# Fitting a nanobody to the helix and strands of an acylphosphatase

Greasy side chains surrounded by charges pose an awkward problem: a binder has to cover the hydrocarbon without stranding the charged groups away from water. That was the problem on this face of an acylphosphatase from Chlamydiia, where a helix runs alongside beta strands. The binder was a nanobody, and a script chose swaps to try on the best design so far, the incumbent. Nothing here was made or assayed, so every structure and binding effect is a prediction.

Target sequence: MIGNKHPLIEFHIIVTGRVQGVFFRAKTKDHADNLKLKGYVRNLSNGSVEICVIGEEIDTLLDALKKELLPVQIDEMKVLKRPLTKTYDDFTIKY

Starting nanobody: QVQLQQSGGGLVQAGGSLRLSCAASGRFFSVLSLGWFRQAPGKEREFVGGIRGLTDRTTYADSVRGRFTISRDDAKATVYLQMNSLKPEDTAVYYCATDPRRSRPIRGPEDLIWGQGTQVTVSS

The two are predicted to dock like this:
């Protein structure tokens, strides 16, 4: 299957650490909105956070997240690449 | 705080192959961009190739394109430089390097954290 090379991929970033119940999703949305990124952020049942993101400034988002202050404490980020499955008009918090 | 531990160098005949390893300690390996550099005696340290952490996209200096391949193993927190079709002019100390504060591709030597270096010697 041949598709549009850009944007062809949505990135799923799994963030572990003390990242739930500490306003991390709200902070992530603020960064993503400032960077014009689309997608969502949500809590996962295992205590981690999933960030789904499409756009140009994803490296910049990662750099901003690495600088988050207590009580947020990020232990690890793991990037998964997936084919673009749907369009996103903005960046939202999923509950 | 990232530390880089290198291994895999040595002496090889021209036309041979070697694989260098760069094991990273610390947080965020899966999104770290990493570069390989080399320095021959009396010369400046030069970029060899790199891998972008976000995408796994690789880039190479013209002098090694088609002969060297960079890959990553997240489970071992290790980046590899596979060197094939080695030439005497590939003889150098090889360094891996990263910038843990910036996720963008590594292109030049400024403000990086360096591995200890690994000697590669290619005999004719």
């Amino acid at each position: 299957m041949i598709g549009n090379k850009h944007p062809l991929i949505e990135f799923h970033i799994i963030v572990t650490g003390r990242v739930q119940g500490v306003f991390f999703r709200a902070k992530t949305k603020d960064h993503a909105d400032n960077l014009k990124l689309k997608g969502y952020v949500r809590n996962l049942s295992n205590g981690s956070v999933e960030i789904c993101v499409i756009g140009e400034e994803i490296d910049t988002l990662l750099d901003a997240l690495k600088k988050e202050l207590l009580p947020v404490q990020i232990d690890e980020m793991k990037v998964l690449k997936r084919p673009l499955t749907k369009t996103y008009d903005d960046f939202t918090i999923k509950y | 705080q990232v530390q880089l531990q290198q291994s895999g160098g040595g002496l090889v005949q021209a036309g041979g192959s070697l694989r260098l390893s760069c094991a990273a300690s610390g947080r965020f390996f899966s999104v770290l961009s990493l570069g390989w550099f080399r320095q021959a005696p009396g010369k400046e340290r030069e970029f060899v190739g790199g891998i972008r952490g976000l995408t796994d996209r690789t880039t190479y200096a013209d002098s090694v394109r088609g002969r060297f391949t960079i890959s990553r193993d997240d489970a071992k927190a290790t980046v590899y430089l596979q060197m094939n079709s080695l030439k005497p002019e590939d003889t150098a100390v090889y360094y891996c390097a990263t910038d843990p504060r910036r996720s963008r591709p590594i292109r030049g030597p400024e403000d990086l954290i360096w591995g200890q270096g690994t000697q590669v010697t290619v005999s004719s």

Residues are numbered sequentially along each chain, without an antibody numbering scheme.

At the start, the binder's CDR1 loop lay against the target's Ile74 to Met77, CDR2 covered target Phe11, Ile58 and Val79, and CDR3 met the helix around target Asp59, Asp63 and Lys66.

## CDR3 and CDR2 along the helix

With Arg101Trp and Pro109Arg, both in CDR3, the first variant was predicted to bind less avidly. Arg101 had only grazed target Asp63, and Pro109 had no lasting contact. The variant could not be placed reliably on the target, which those sparse contacts did not explain.

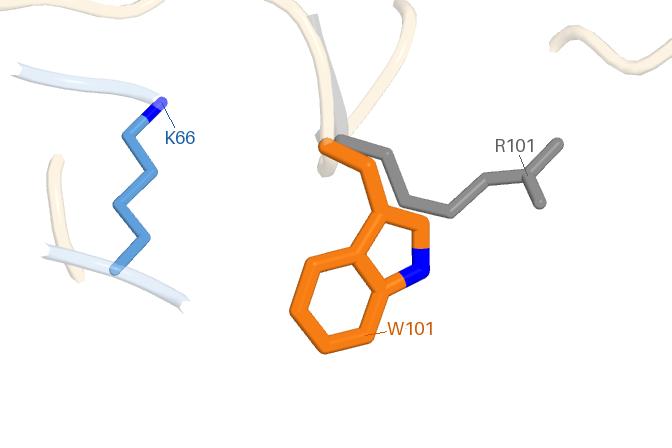
Arg101Trp near target Lys66, with the old side chain in gray, the new one in orange and the target in blue. Only one of the repeated predictions is pictured each time, with dashes for its possible hydrogen bonds; some don't hold up in repeat predictions, and the text doesn't count them.

Round two tried Arg52His in CDR2, which outperformed the incumbent in the prediction and was kept. A salt bridge to target Asp59 became a hydrogen bond to the same residue. Exposed salt bridges often earn little, and the shorter histidine may have satisfied the carboxylate with less flexibility to lose.

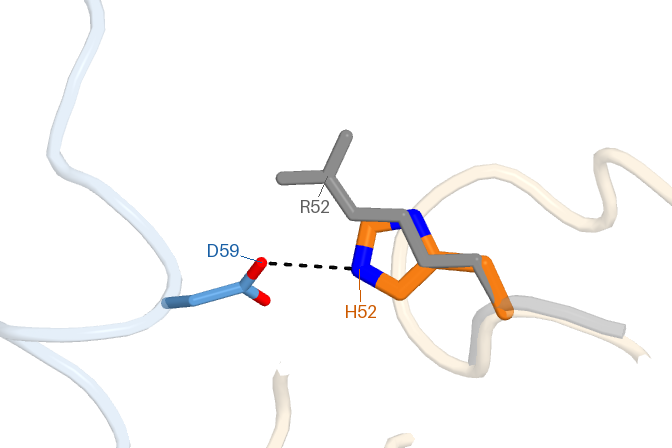
Arg52His beside target Asp59.

Leu54Met, also in CDR2, was a computed regression. Leucine had rested against target Phe11, Ile58 and Val79, and methionine kept these while reaching Leu62. The extra reach did not pay, perhaps because a compact, branched side chain fitted this patch better.

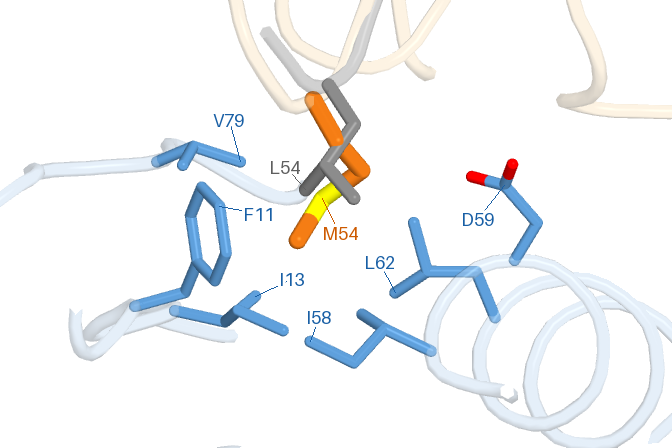
Leu54Met among target Phe11, Ile58, Leu62 and Val79.

When His52Arg and Pro100Ala were introduced, predicted binding declined sharply. The salt bridge to target Asp59 returned in place of the hydrogen bond, while CDR3 position 100 made no steady contact either way. Undoing round two probably hurt, but the contacts did not account for so large a drop.

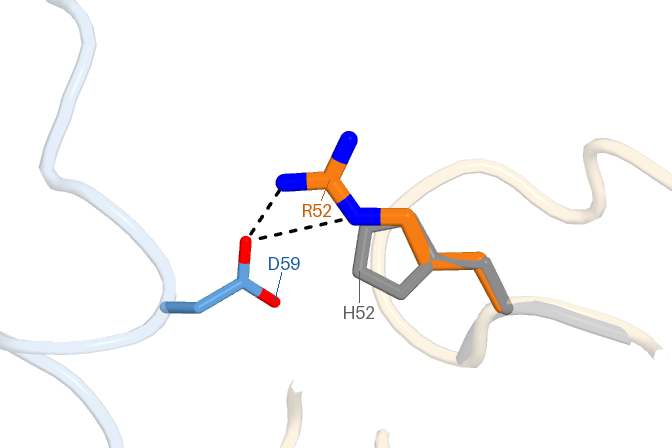
His52Arg beside target Asp59.

## CDR1 and CDR2 across the strands

Arg27Trp and Ser30Leu in CDR1 made the modelled binding far worse. Arg27 had hydrogen-bonded to the backbone of target Ile74, and Ser30 to that of Met77. No dependable pose emerged, possibly because exposed backbone wants polar partners and both replacements were largely hydrophobic.

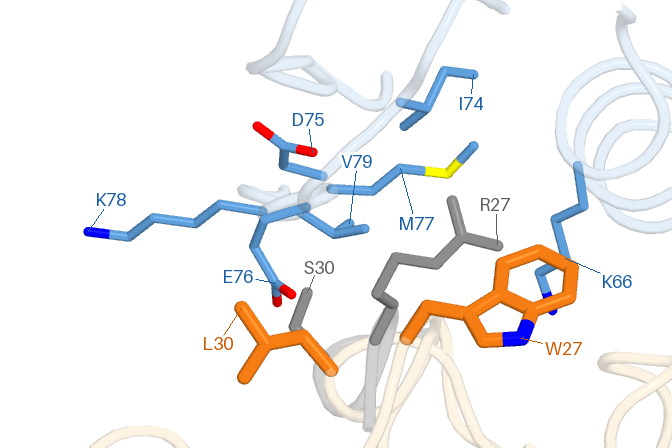
Ser30Leu and Arg27Trp overlaid on the earlier pose, near target Ile74 through Val79.

All told, the variant with Ser30Tyr, Leu54Asp, Pro100Tyr and Arg102Gln was expected to bind much more weakly. Its position on the target was uncertain. Ser30's bond to target Met77 was at stake again, while the CDR3 residues had contributed little contact. Aspartate on Leu54's greasy patch was a natural suspect, since burying a charge is costly, but it was not tested alone.

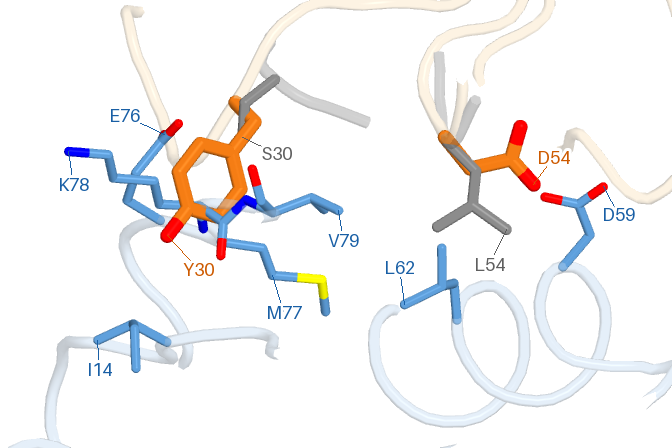
Leu54Asp and Ser30Tyr overlaid on the earlier pose, near target Leu62, Met77 and Val79.

With Leu54Phe alone, the binder was predicted to hold the target less tightly. The ring kept leucine's partners and added target Asp59 and Leu62, and binder Asp56 gained a salt bridge to target Lys81. As with methionine, more contact did not mean a better design, suggesting that shape mattered more than area.

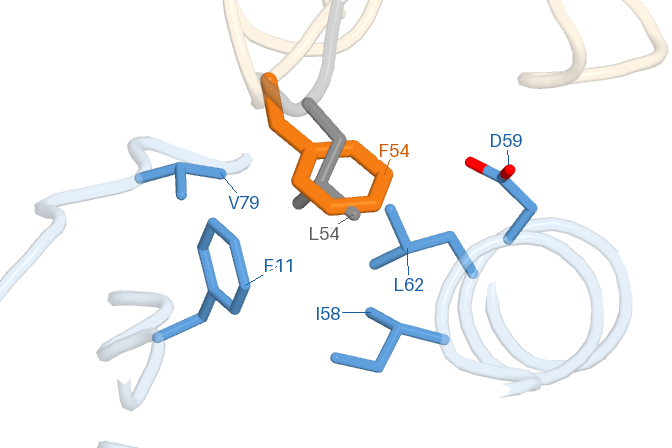
Leu54Phe among target Phe11, Ile58, Asp59, Leu62 and Val79.

Round eight paired Leu32Asn in CDR1 with Asp56Ser in CDR2, and the pair beat the incumbent in the model and was carried forward. Leu32 had lacked a steady partner, whereas asparagine hydrogen-bonded to target Lys66. Position 56 only skimmed target Lys81 before and after, and Ser30 lost its bond to target Met77. An amide suits a lysine's charged tip, making the new bond a plausible but unisolated cause.

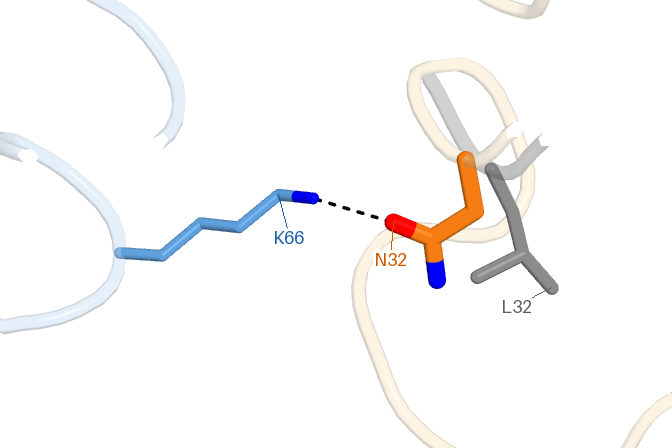
Leu32Asn beside target Lys66.

Leu54Met with Arg104Ile was a large predicted step backward. Leu54 had been nestled against target Phe11, Ile58, Leu62 and Val79, while CDR3's Arg104 by then only brushed Asp59. The variant found no reliable placement. Methionine had already fared poorly, and isoleucine near an acidic residue may have compounded that.

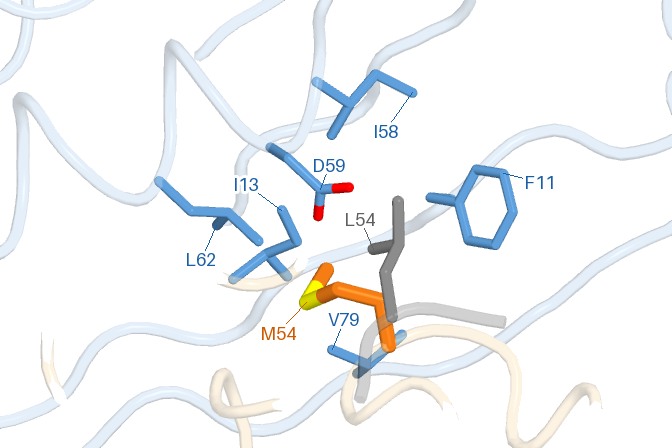
Leu54Met overlaid on the earlier pose, among target Phe11, Ile58, Leu62 and Val79.

## CDR1 between target Lys66 and the strand edge

When Arg27Asn, Ser30Val, Arg101Lys and Arg104Asn went in together, computed binding fell steeply. Arg27 had bonded to target Ile74's backbone and leaned on Asp75, Ser30 had touched Lys78, and the CDR3 arginines were peripheral. Asparagine may have been too short to stand in for Arg27, though no trustworthy pose was available to check.

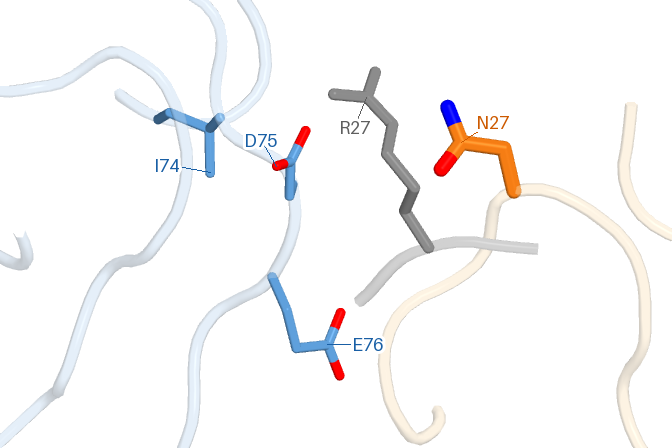
Arg27Asn overlaid on the earlier pose, near target Ile74, Asp75 and Glu76.

Arg27Lys, Phe28Tyr, Leu54Phe and Arg104Tyr left the nanobody binding far worse in the model. Phe28 had lain against target Lys66, Ile74 and Met77, with a backbone hydrogen bond to Glu76. Changing it alongside Arg27 and Leu54 altered well-engaged residues in both CDR1 and CDR2, and the pose became doubtful.

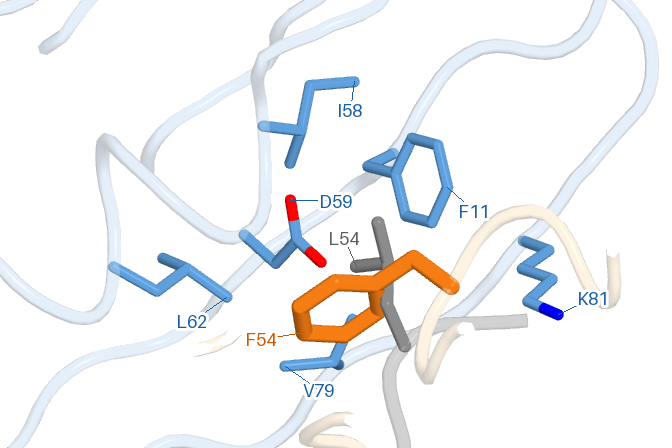
Leu54Phe with target Phe11, Ile58, Leu62, Val79 and Lys81.

Taken together, Phe28Ala, Asn32Leu, Arg101Thr and Pro105Asp gave much weaker predicted binding. Alanine removed the ring from target Ile74 and Met77, leucine could not reproduce Asn32's bond to Lys66, and aspartate replaced a proline lying near acidic Asp59. Any of these might explain why the variant had no convincing pose.

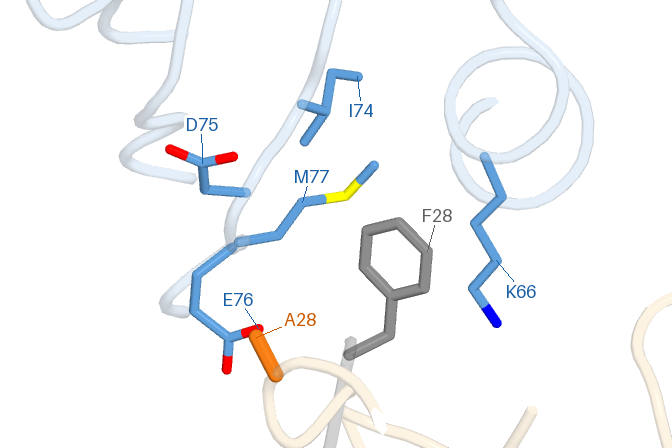
Phe28Ala overlaid on the earlier pose, near target Lys66, Ile74 and Met77.

With Ser30Glu and Arg101Asn, the binder was expected to bind about as before, and the incumbent stayed. Glutamate kept serine's contact with target Lys78, adding a salt bridge to it and a hydrogen bond to Val79's backbone. Asn101 merely grazed target Asp63 and Lys67. The new bonds may only have repaid the cost of taking glutamate out of water.

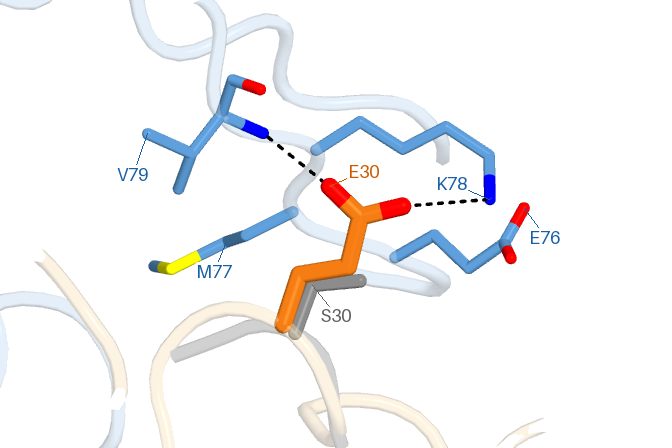
Ser30Glu beside target Lys78 and Val79.

Round fourteen combined Ser30Gly, Leu34Phe, Thr55Ser and Arg101Lys, which outdid the incumbent in the prediction and replaced it. Gly30 gave up target Lys78 and lightly touched Met77 and Val79. In CDR2, Ser55 kept the backbone hydrogen bond to target Lys81 but lost threonine's contact with Phe11. CDR1 position 34 stayed off the interface, and position 101 still skimmed Asp63. Smaller side chains may have let the loops settle, but the contacts gave no clear explanation.

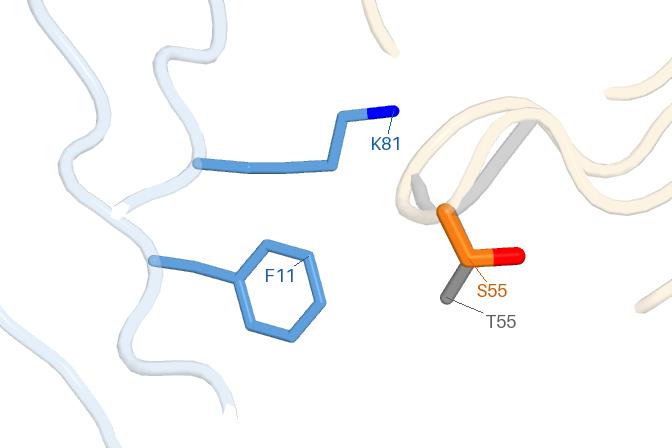
Thr55Ser near target Phe11 and Lys81.

Phe28Ile with Val31Thr marked a severe computed regression. Isoleucine lost the ring's hold on target Lys66, Ile74 and Met77, and only brushed Glu76. Thr31 kept valine's contacts with target Leu62 and Met77 and added a hydrogen bond to Lys66. Binder Phe29 moved onto target Lys66 and Ile74, and Gly30 formed a backbone bond with Met77. CDR1 had apparently rearranged, without making up for the lost ring or the more polar residue 31.

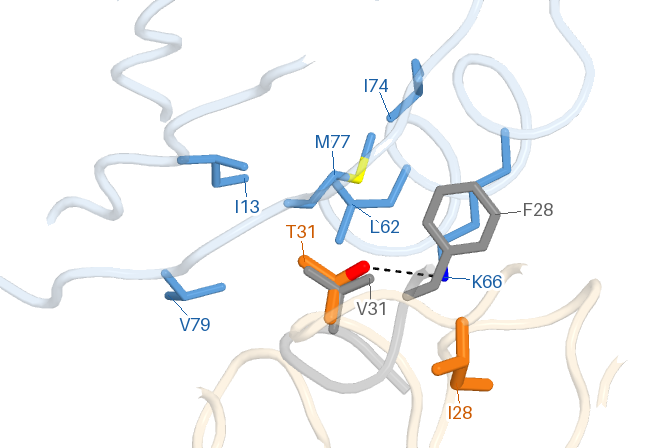
Val31Thr and Phe28Ile among target Leu62, Lys66, Ile74 and Met77.

## The CDR3 rim and the hydrophobic contacts

When Pro100Glu and Glu110Asp entered CDR3, predicted binding held roughly steady, and neither was kept. Glu100 gained a fleeting touch on target Lys66, and position 110 stayed out of contact. Proline was evidently not essential at 100.

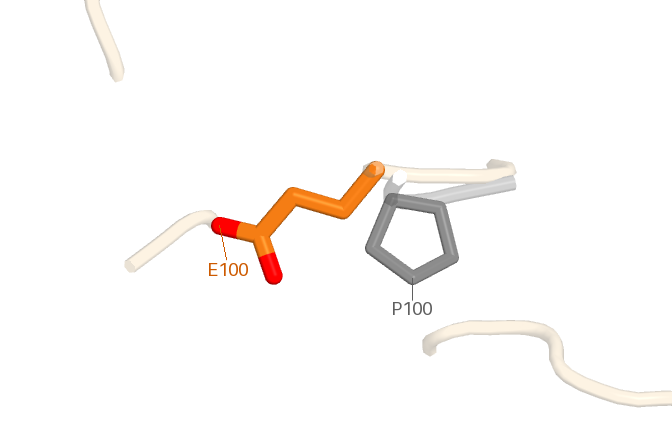
Pro100Glu, with no target residue close enough to draw.

Phe28Tyr and Pro105Lys made the design bind much worse by prediction, and its pose was unresolved. Phe28 had sat against target Lys66, Ile74 and Met77, while Pro105 had only skimmed Asp59. Tyrosine's hydroxyl may have fitted poorly in that nonpolar spot, or losing proline may have loosened CDR3.

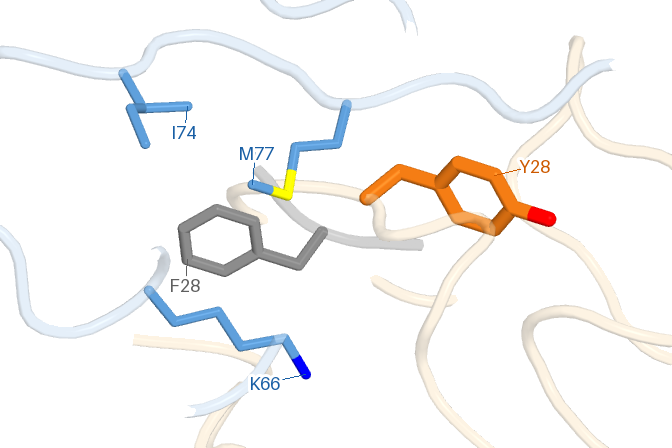
Phe28Tyr overlaid on the earlier pose, among target Lys66, Ile74 and Met77.

Overall, the Glu110Asp and Asp111Tyr variant bound about the same in the model and was set aside. Neither CDR3 position held a steady contact before or after, which probably explained the indifference.

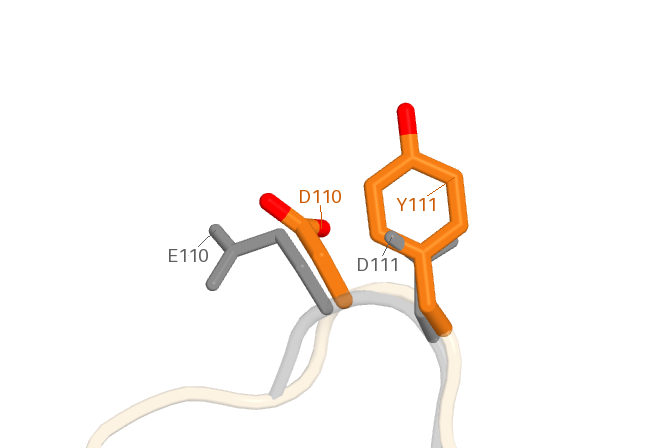
Glu110Asp and Asp111Tyr, with no target residue close enough to draw.

With Phe28Lys, Gly30Phe, Asn32Gln and Leu54Ala, the binder was predicted to bind far less avidly. The swaps put a charge beside target Lys66, added bulk near Met77 and Val79, lengthened the amide that had bonded Lys66, and withdrew leucine from Phe11 and Ile58. No credible pose remained to apportion the blame.

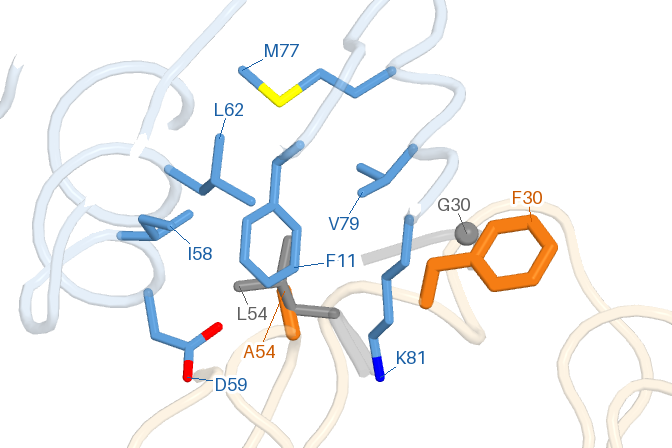
Leu54Ala and Gly30Phe near target Phe11, Ile58, Met77 and Val79.

## What this target wants

The best design came from round fourteen and carried Ser30Gly, Leu32Asn, Leu34Phe, Arg52His, Thr55Ser, Asp56Ser and Arg101Lys. It was predicted to bind far better than the start, with a confidently modelled interface.

Final nanobody: QVQLQQSGGGLVQAGGSLRLSCAASGRFFGVNSFGWFRQAPGKEREFVGGIHGLSSRTTYADSVRGRFTISRDDAKATVYLQMNSLKPEDTAVYYCATDPKRSRPIRGPEDLIWGQGTQVTVSS

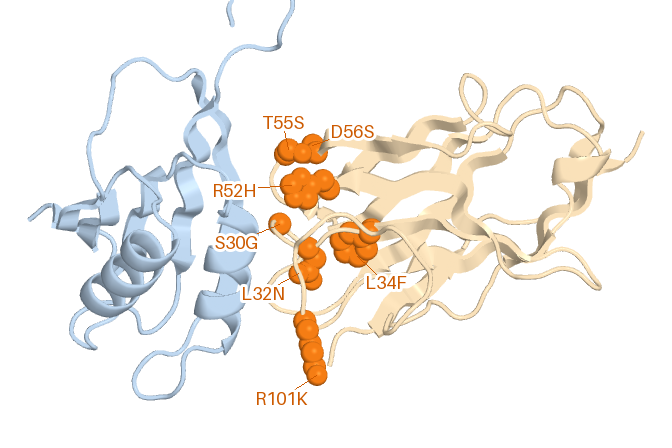
The final complex, with the target pale blue, the binder pale orange and the changed side chains as orange spheres.

The predictions favored closely fitted hydrophobic contacts: binder Phe28 against target Lys66, Ile74 and Met77, Val31 against Leu62 and Met77, and Leu54 against Phe11, Ile58 and Val79. Leucine beat both methionine and phenylalanine at 54. Every variant lacking Phe28 fared far worse, though each carried other swaps.

Around that core, the predictions favored modest polar partners: binder His52 for target Asp59, Asn32 for Lys66, and Ser103, never varied, for Asp63 and Lys66. Binder Arg27 bonded to target Ile74's backbone, and the backbone of Ser55 to Lys81. Position 30 accepted glycine, serine or glutamate, while larger hydrophobic residues there appeared only in poor variants.

The modelled outcomes argued against replacing the Phe28 ring, resizing or charging Leu54, and adding contacts for their own sake, since neither a wider footprint nor an extra salt bridge guaranteed stronger predicted binding.